Q: The target is a transcription factor from Halobacteria: MTNVDNEAEDELRWTADGIEYTPHSMMHKAIVRMDPTKLEMLDGFERTDAGHKFAPEDSNVRVIVSGRDWSEKRILIYGSKSTEEARRHVETIVDRVTEIDHNAELVNGPEIKNIAVNGNLETPIQLEPLTVELTAEGIDVEYEPEQFPAAIVKLETPPVTFLLFSTGKFVIQGLRGFGDIEPAIERIQSLLD
The starting minibinder is: HELREITIPDIFNGVVFAKFLLGPDGELTEDAKAELRTLLSRYFRMMGLKPEPDKVDLIIFFV

Co-folded model of the target and the binder:
């Protein structure tokens, strides 16, 4: 099947070298023009200090609408499994606002801002000596086991952050594209050799 | 030195981390929320970020 590389469906996958991983959720951003006080008139929207929150009943996605300039409000959507799903959510919100603010419109997006990936190298990692070695090589790594059980390794190419656990489990943060997932895993593997 | 403020990208990195800790079958009970608040605060401090309660609460909303 050929449609797998653009969706976060909680499906276990493997690199060519057999490292397992799961891309399981996405963050998208869209830019909209709308009067934010109109959001308070819609069912399900709640005003907070961070913006207007919305959790649709029929979905596991979570939405926040933020920004002070009504001509460039941001819709942040977490939990869509594809950009097409995120677009449906954005268009639904804009359509609902348009019923009470006829000038409301989608200006830009949605675009991917984060892809969440978990995985397992399936071998224990000695995080203390690894941290010393990577630091000596000039790699940005932080490990404070009394505060946090994972080593935090920031890569430049691709520009992502790994949380590495001593069990061999990992989390990747900051991925902007599905095509970067396997190169990122291969990069972290090479640092462990 | 001084902790920096949490930005939107930091919030979403926090969500990814919190969902990992909770696990795919984890239930977001009040006890789980309390544990996540503690672990998120430690995570952010290790990153040099100030774990503002509003931002931690927003992360839990996204979980």
């Amino acid at each position: 099947m050929t449609n797998v590389d653009n969706e976060a469906e909680d499906e276990l996958r493997w690199t060519a070298d057999g490292i397992e991983y799961t891309p399981h959720s996405m963050m998208h951003k869209a830019i909209v023009r709308m009067d934010p006080t109109k959001l308070e008139m819609l069912d399900g929207f709640e005003r907070t200090d961070a913006g207007h929150k919305f959790a649709p009943e029929d979905s596991n996605v979570r939405v926040i609408v933020s920004g002070r300039d009504w001509s460039e409000k941001r819709i942040l959507i977490y939990g869509s499994k594809s950009t097409e799903e995120a677009r449906r959510h954005v268009e639904t919100i804009v359509d609902r606002v348009t019923e009470i603010d006829h000038n409301a419109e989608l200006v830009n997006g949605p675009e991917i801002k984060n892809i969440a990936v978990n995985g397992n190298l399936e071998t224990p990692i000695q995080l203390e000596p690894l941290t010393v070695e990577l630091t000596a090589e000039g790699i940005d790594v932080e490990y404070e086991p009394e505060q946090f059980p994972a080593a935090i390794v920031k890569l430049e190419t691709p520009p992502v952050t790994f949380l590495l656990f001593s069990t061999g489990k990992f989390v990747i943060q900051g991925l902007r594209g599905f095509g970067d997932i396997e190169p990122a895993i291969e990069r972290i593997q090479s640092l462990l050799d | 030195h001084e902790l920096r403020e949490i930005t939107i990208p930091d919030i979403f990195n926090g969500v990814v981390f919190a969902k990992f800790l909770l696990g795919p079958d984890g239930e977001l009970t009040e006890d789980a929320k309390a544990e996540l608040r503690t672990l998120l605060s430690r995570y952010f401090r290790m990153m040099g970020l100030k774990p503002e309660p509003d931002k931690v609460d927003l992360i839990i909303f996204f979980v």

A: All structures and changes in binding described here are predicted, not measured.

Q: Binder Ile8, in helix 1, rests against target Leu76. How does I8P rate?

A: Beneficial, most likely, so this mutant becomes the parent. Pro8 keeps the Leu76 contact, while binder Ile11 replaces Val15 and Lys19 against target Tyr78, and binder Arg42 reaches target Gln147. Proline's rigid backbone may adjust how the helix sits.

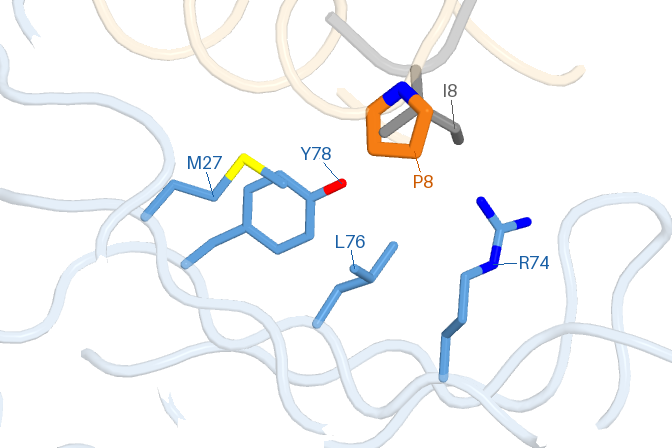
I8P near target Leu76 and Tyr78, with the old side chain gray, the new one orange and target residues blue. The close-ups each come from a single predicted structure, whose polar contacts are dashed; the description keeps to bonds found in a majority of the models.

Q: Binder Phe12, in helix 1, touches target Met26, Met27, Tyr78, Asn114 and Ala116. Should F12Q go into affinity maturation?

A: Optional; predicted binding is about the same, and the parent stays. Gln12 loses Met26 and Ala116 but hydrogen-bonds to target Ser25, which may offset the reduced packing.

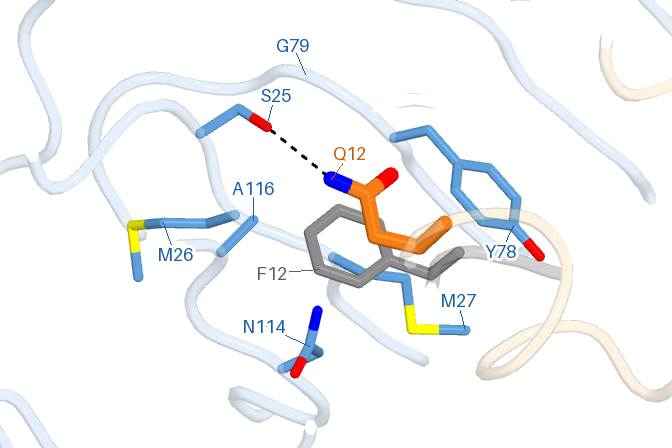
F12Q with target Ser25, Met27, Tyr78 and Asn114.

Q: In helix 2, binder Tyr43 lies against target Phe148, Leu163 and Gln173, hydrogen-bonding to the last. Is Y43H good or bad news?

A: Bad news: predicted binding suffers. His43 cannot be placed reliably, so its contacts are unknown. The shorter ring may be unable to supply both the packing and the hydrogen bond.

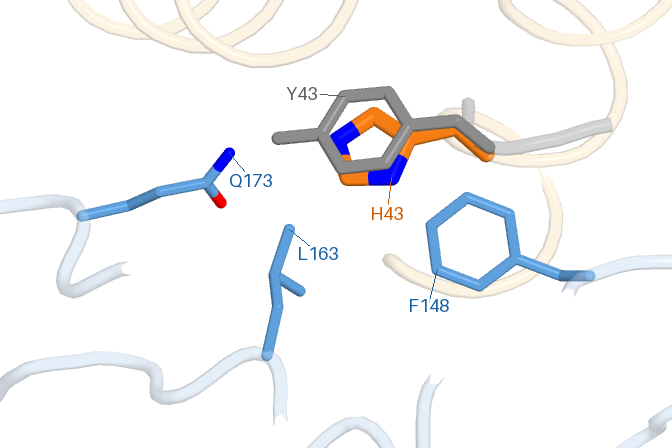
Y43H with target Phe148, Leu163 and Gln173.

Q: Say we engineer F12I and F17I into helix 1, where Phe12 covers the target's Met27 and Tyr78 patch and Phe17 meets target Phe148 and Leu163. Gain, loss or no real change?

A: No real change is predicted, so neither is kept. Ile12 holds only target Met27 and Asn114, while Ile17 retains both partners and adds target Gln173. The substitutions could be individually neutral or could cancel out.

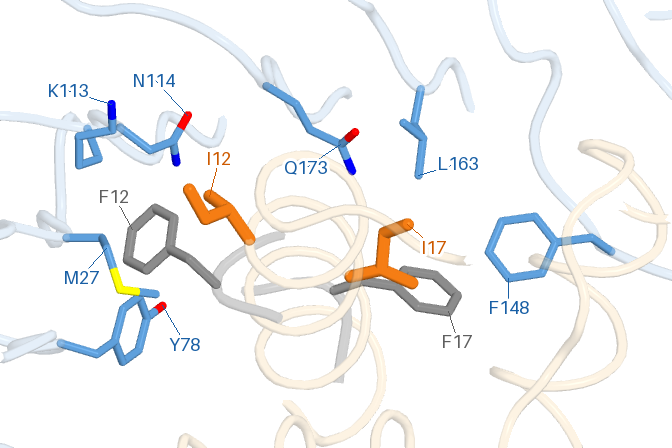
F12I and F17I with target Met27, Asn114, Phe148 and Leu163.

Q: Predict how F12I alone, on that same patch, affects complex formation.

A: It is predicted to be disfavoured. Ile12 picks up target Lys113 but loses Met26, Tyr78 and Ala116, suggesting that a branched chain replaces the flat ring poorly. By inference, F17I compensates in the double mutant.

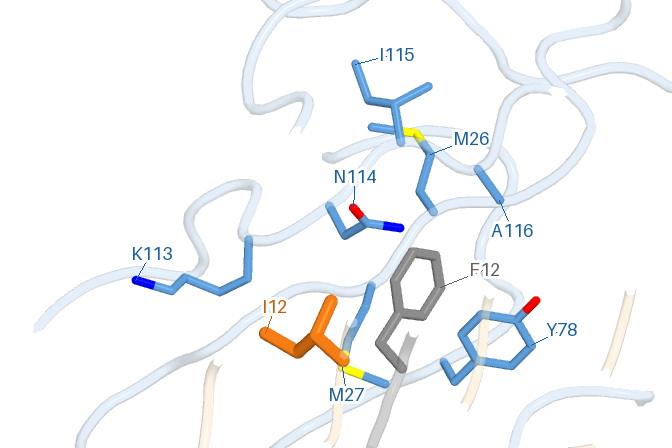
F12I with target Met27, Tyr78, Lys113 and Asn114.

Q: Rate F12H, which puts a different ring on that patch.

A: Beneficial in the predictions, and it joins I8P in the parent. His12 keeps most of phenylalanine's packing and hydrogen-bonds to target Ser25 and Asn114. It seems to combine the flat shape of phenylalanine with the polarity of glutamine.

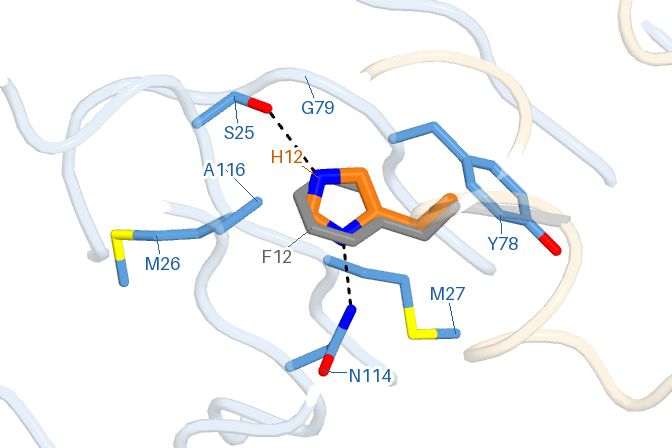
F12H with target Ser25, Met27, Tyr78 and Asn114.

Q: Binder Pro9, in helix 1, now touches target Asn114. Should P9D go forward?

A: No; it is predicted to undermine binding severely. Asp9 forms a salt bridge with target Arg176, but binder Arg42 loses its hold on target Gln147. The new charge pair apparently cannot replace proline's packing or its shaping of the helix.

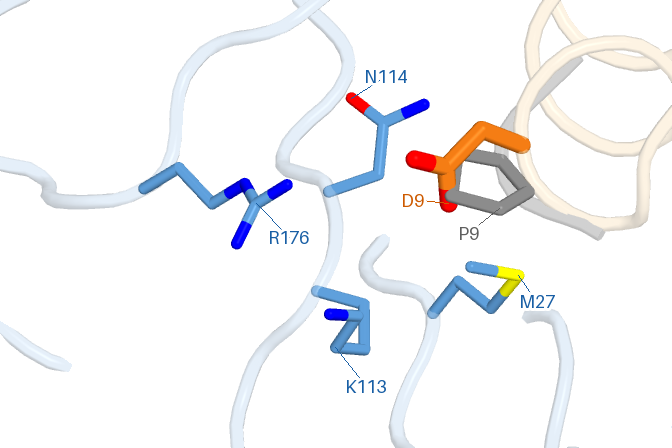
P9D with target Asn114 and Arg176.

Q: Binder Phe17 and Tyr43 share target Phe148 and Leu163, with Tyr43 also bonding to Gln173. Frankly, what's the news on F17Y plus Y43H?

A: Very bad: predicted binding falls sharply. Neither new residue has a dependable placement, so contacts cannot explain it. Y43H is already harmful alone, and a hydroxyl at position 17 might add a penalty on this hydrophobic surface.

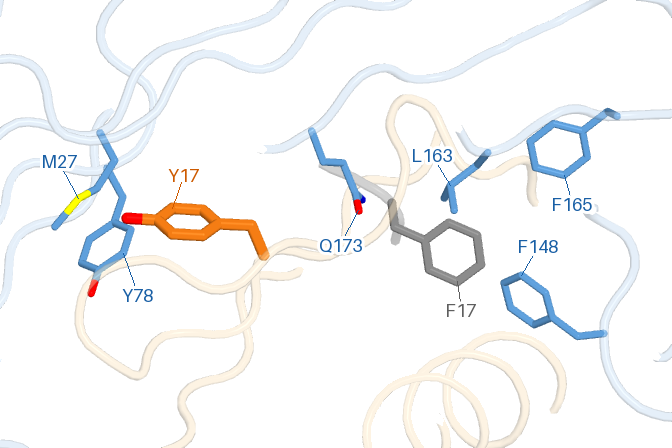
F17Y, overlaid on the parent's pose, with target Phe148, Leu163 and Phe165.

Q: Say we combine F17L, beside target Phe148 and Leu163, with D54S in helix 3, where Asp54 sits near target Asp49. Gain, loss or neither?

A: A large predicted gain, and both enter the parent. Leu17 keeps both hydrophobic partners, binder Leu39 now reaches Phe148, and Ser54 touches Asp49. Better packing and relief of charge repulsion are both plausible, but neither substitution is tested alone.

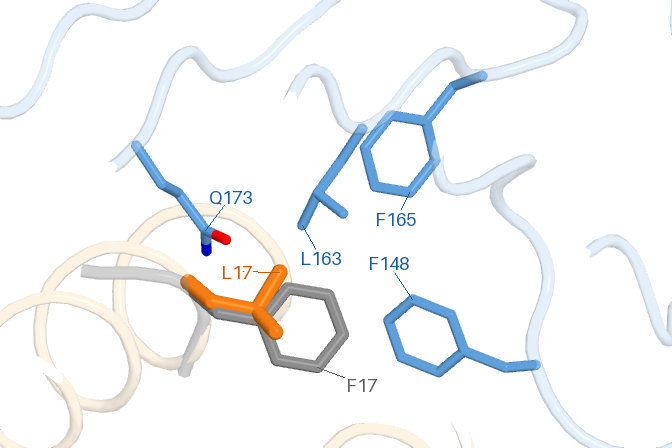
F17L with target Phe148, Leu163 and Phe165.

Q: Binder Pro8 contacts target Met27 and Leu76, while Met47, in helix 2, contacts target Ile152, Lys154 and Thr161. What is the forecast for P8M with M47S?

A: Complex formation is predicted to be disfavoured. Met8 keeps its partners and adds a backbone hydrogen bond with target Tyr78. Ser47 makes one with Lys154 but gives up methionine's packing. That loss may be responsible, though removing proline could also matter.

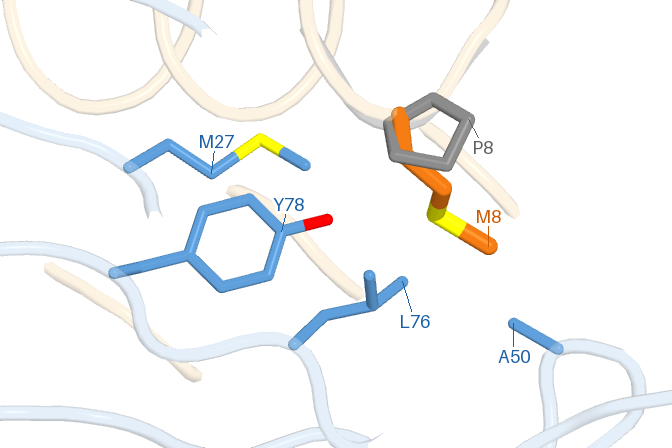
P8M with target Met27, Leu76 and Tyr78.

Q: Binder His12 hydrogen-bonds to target Ser25 and Asn114. How would you rate H12W?

A: Very harmful, most likely. Trp12 still covers the patch and extends to target Gly79, but both hydrogen bonds disappear. The site appears to value a compact polar ring over extra bulk.

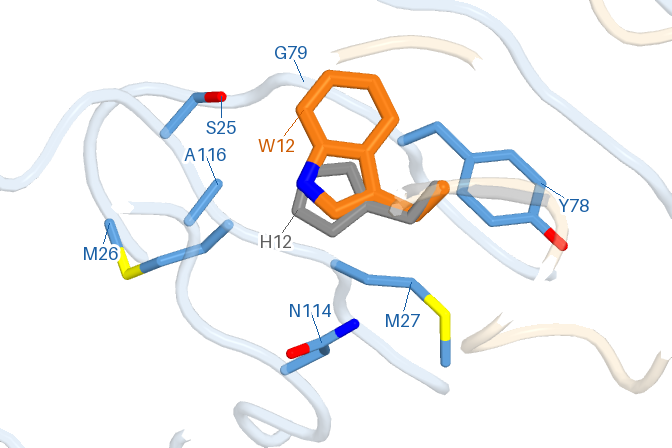
H12W with target Ser25, Tyr78, Gly79 and Asn114.

Q: Next door, binder Asn13 hydrogen-bonds to target Asn114 and touches Gln173. Does N13I belong in a maturation round?

A: No; it weakens modelled binding. Ile13 touches both residues, but its hydrocarbon side chain cannot make the hydrogen bond, which probably accounts for the decline.

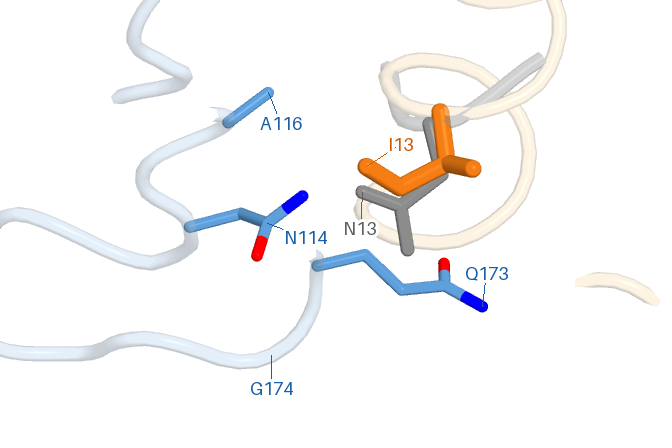
N13I with target Asn114 and Gln173.

Q: Binder Met47 spans target Ile152, Lys154 and Thr161. Straight answer: is M47H good or bad news?

A: Bad; binding is expected to suffer. His47 reaches only Ile152. As the mutant containing M47S also suggests, a long, flexible, nonpolar chain seems to suit these strands.

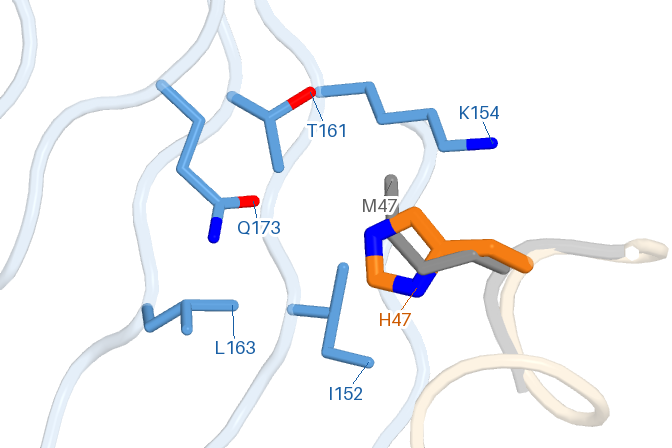
M47H with target Ile152, Lys154 and Thr161.

Q: Binder Phe61, in helix 3, leans on target Lys53. Suppose we make F61S: gain, loss or no change?

A: No real change is predicted, and the parent stays. Ser61 only grazes Lys53, but binder Phe62 takes up that contact, perhaps covering for the missing ring.

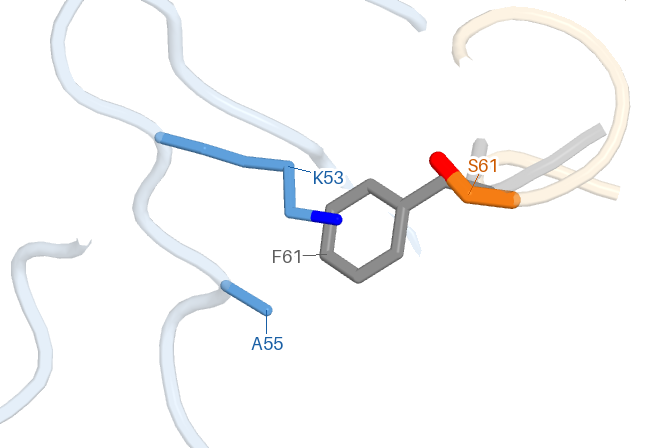
F61S with target Lys53 and Ala55.

Q: Binder Arg42, in helix 2, hydrogen-bonds to the backbone and side chain of target Gln147. Predict the effect of R42A.

A: It is predicted to leave complex formation about the same, and is not kept. Ala42 still touches Gln147, without the bonds. On a target loop, they may be worth little more than bonds to water.

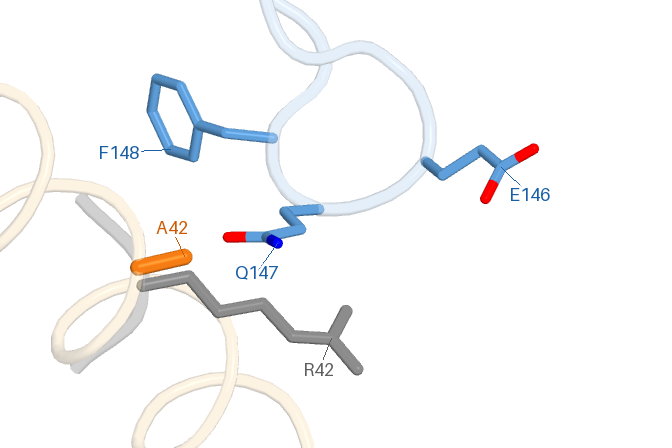
R42A with target Glu146, Gln147 and Phe148.

Q: Binder Lys55, in helix 3, has no lasting contact with the target. How does K55I rate?

A: Neutral, most likely, so Lys55 remains. Ile55 just brushes target Ala50, and binder Ser54 gains a hydrogen bond to target Asp49. Position 55 seems too peripheral to matter much.

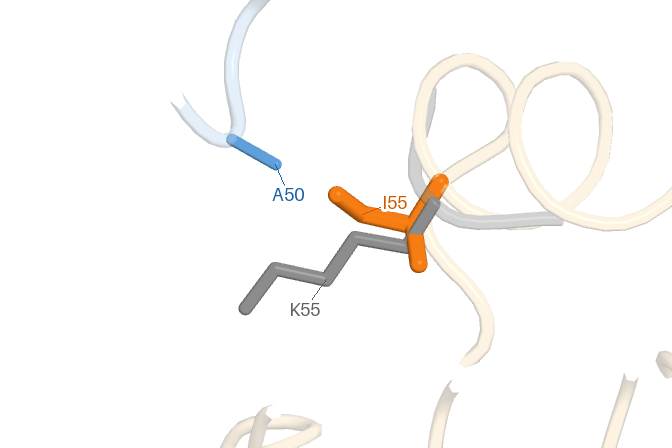
K55I with target Ala50.

Q: Binder Met46, in helix 2, sits among target Glu142, Glu144, Phe148 and Ile152. Should M46W be included?

A: No; predicted binding drops steeply. Trp46 trades Phe148 for target Gln147, suggesting that the large, rigid ring cannot settle where methionine does.

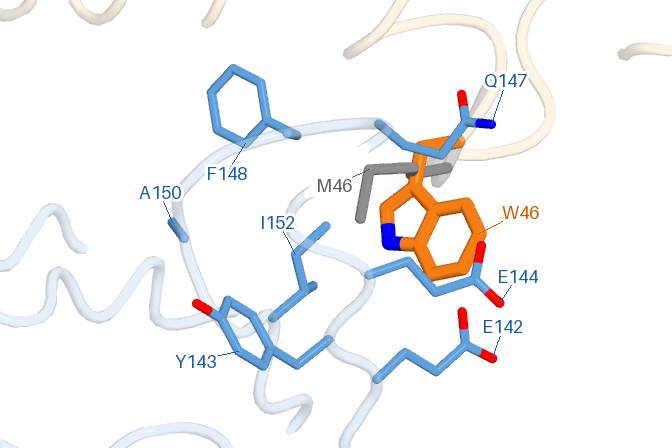
M46W with target Glu142, Gln147, Phe148 and Ile152.

Q: Which design ranks highest overall?

A: The parent carrying I8P, F12H, F17L and D54S, which has a confidently modelled interface and is predicted to bind far better than the start: HELREITPPDIHNGVVLAKFLLGPDGELTEDAKAELRTLLSRYFRMMGLKPEPSKVDLIIFFV

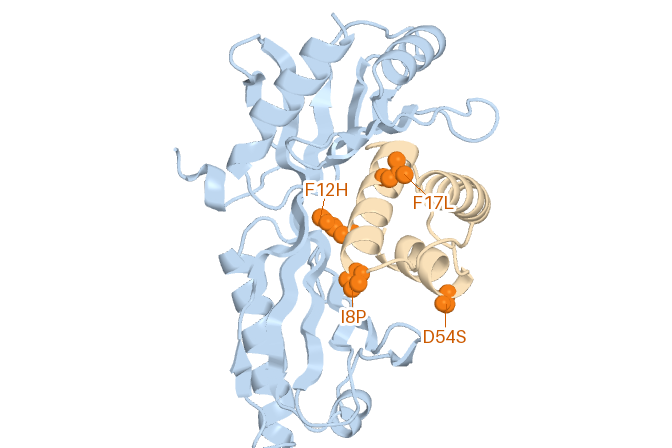
The final complex, with the target pale blue, the binder pale orange and side chains that differ from the start as orange spheres.

Q: What does this target want from a binder?

A: The predictions favour a hydrophobic core over target Phe148, Ile152 and Leu163, supplied by binder Tyr43, flexible methionines at 46 and 47, and probably an aliphatic residue at 17. They also favour well-placed hydrogen bonds: binder His12 to target Ser25 and Asn114, binder Asn13 to Asn114, and Tyr43 to target Gln173. Prolines suit binder positions 8 and 9, and a neutral residue at 54 seems sensible opposite target Asp49, although that substitution is seen only alongside F17L. Binder positions 42, 55 and 61 tolerate the replacements tried.

On the binder, the predictions argue against tryptophan at 12 or 46, isoleucine at 12 or 13, histidine at 43 or 47, and aspartate at 9, even though it forms a salt bridge.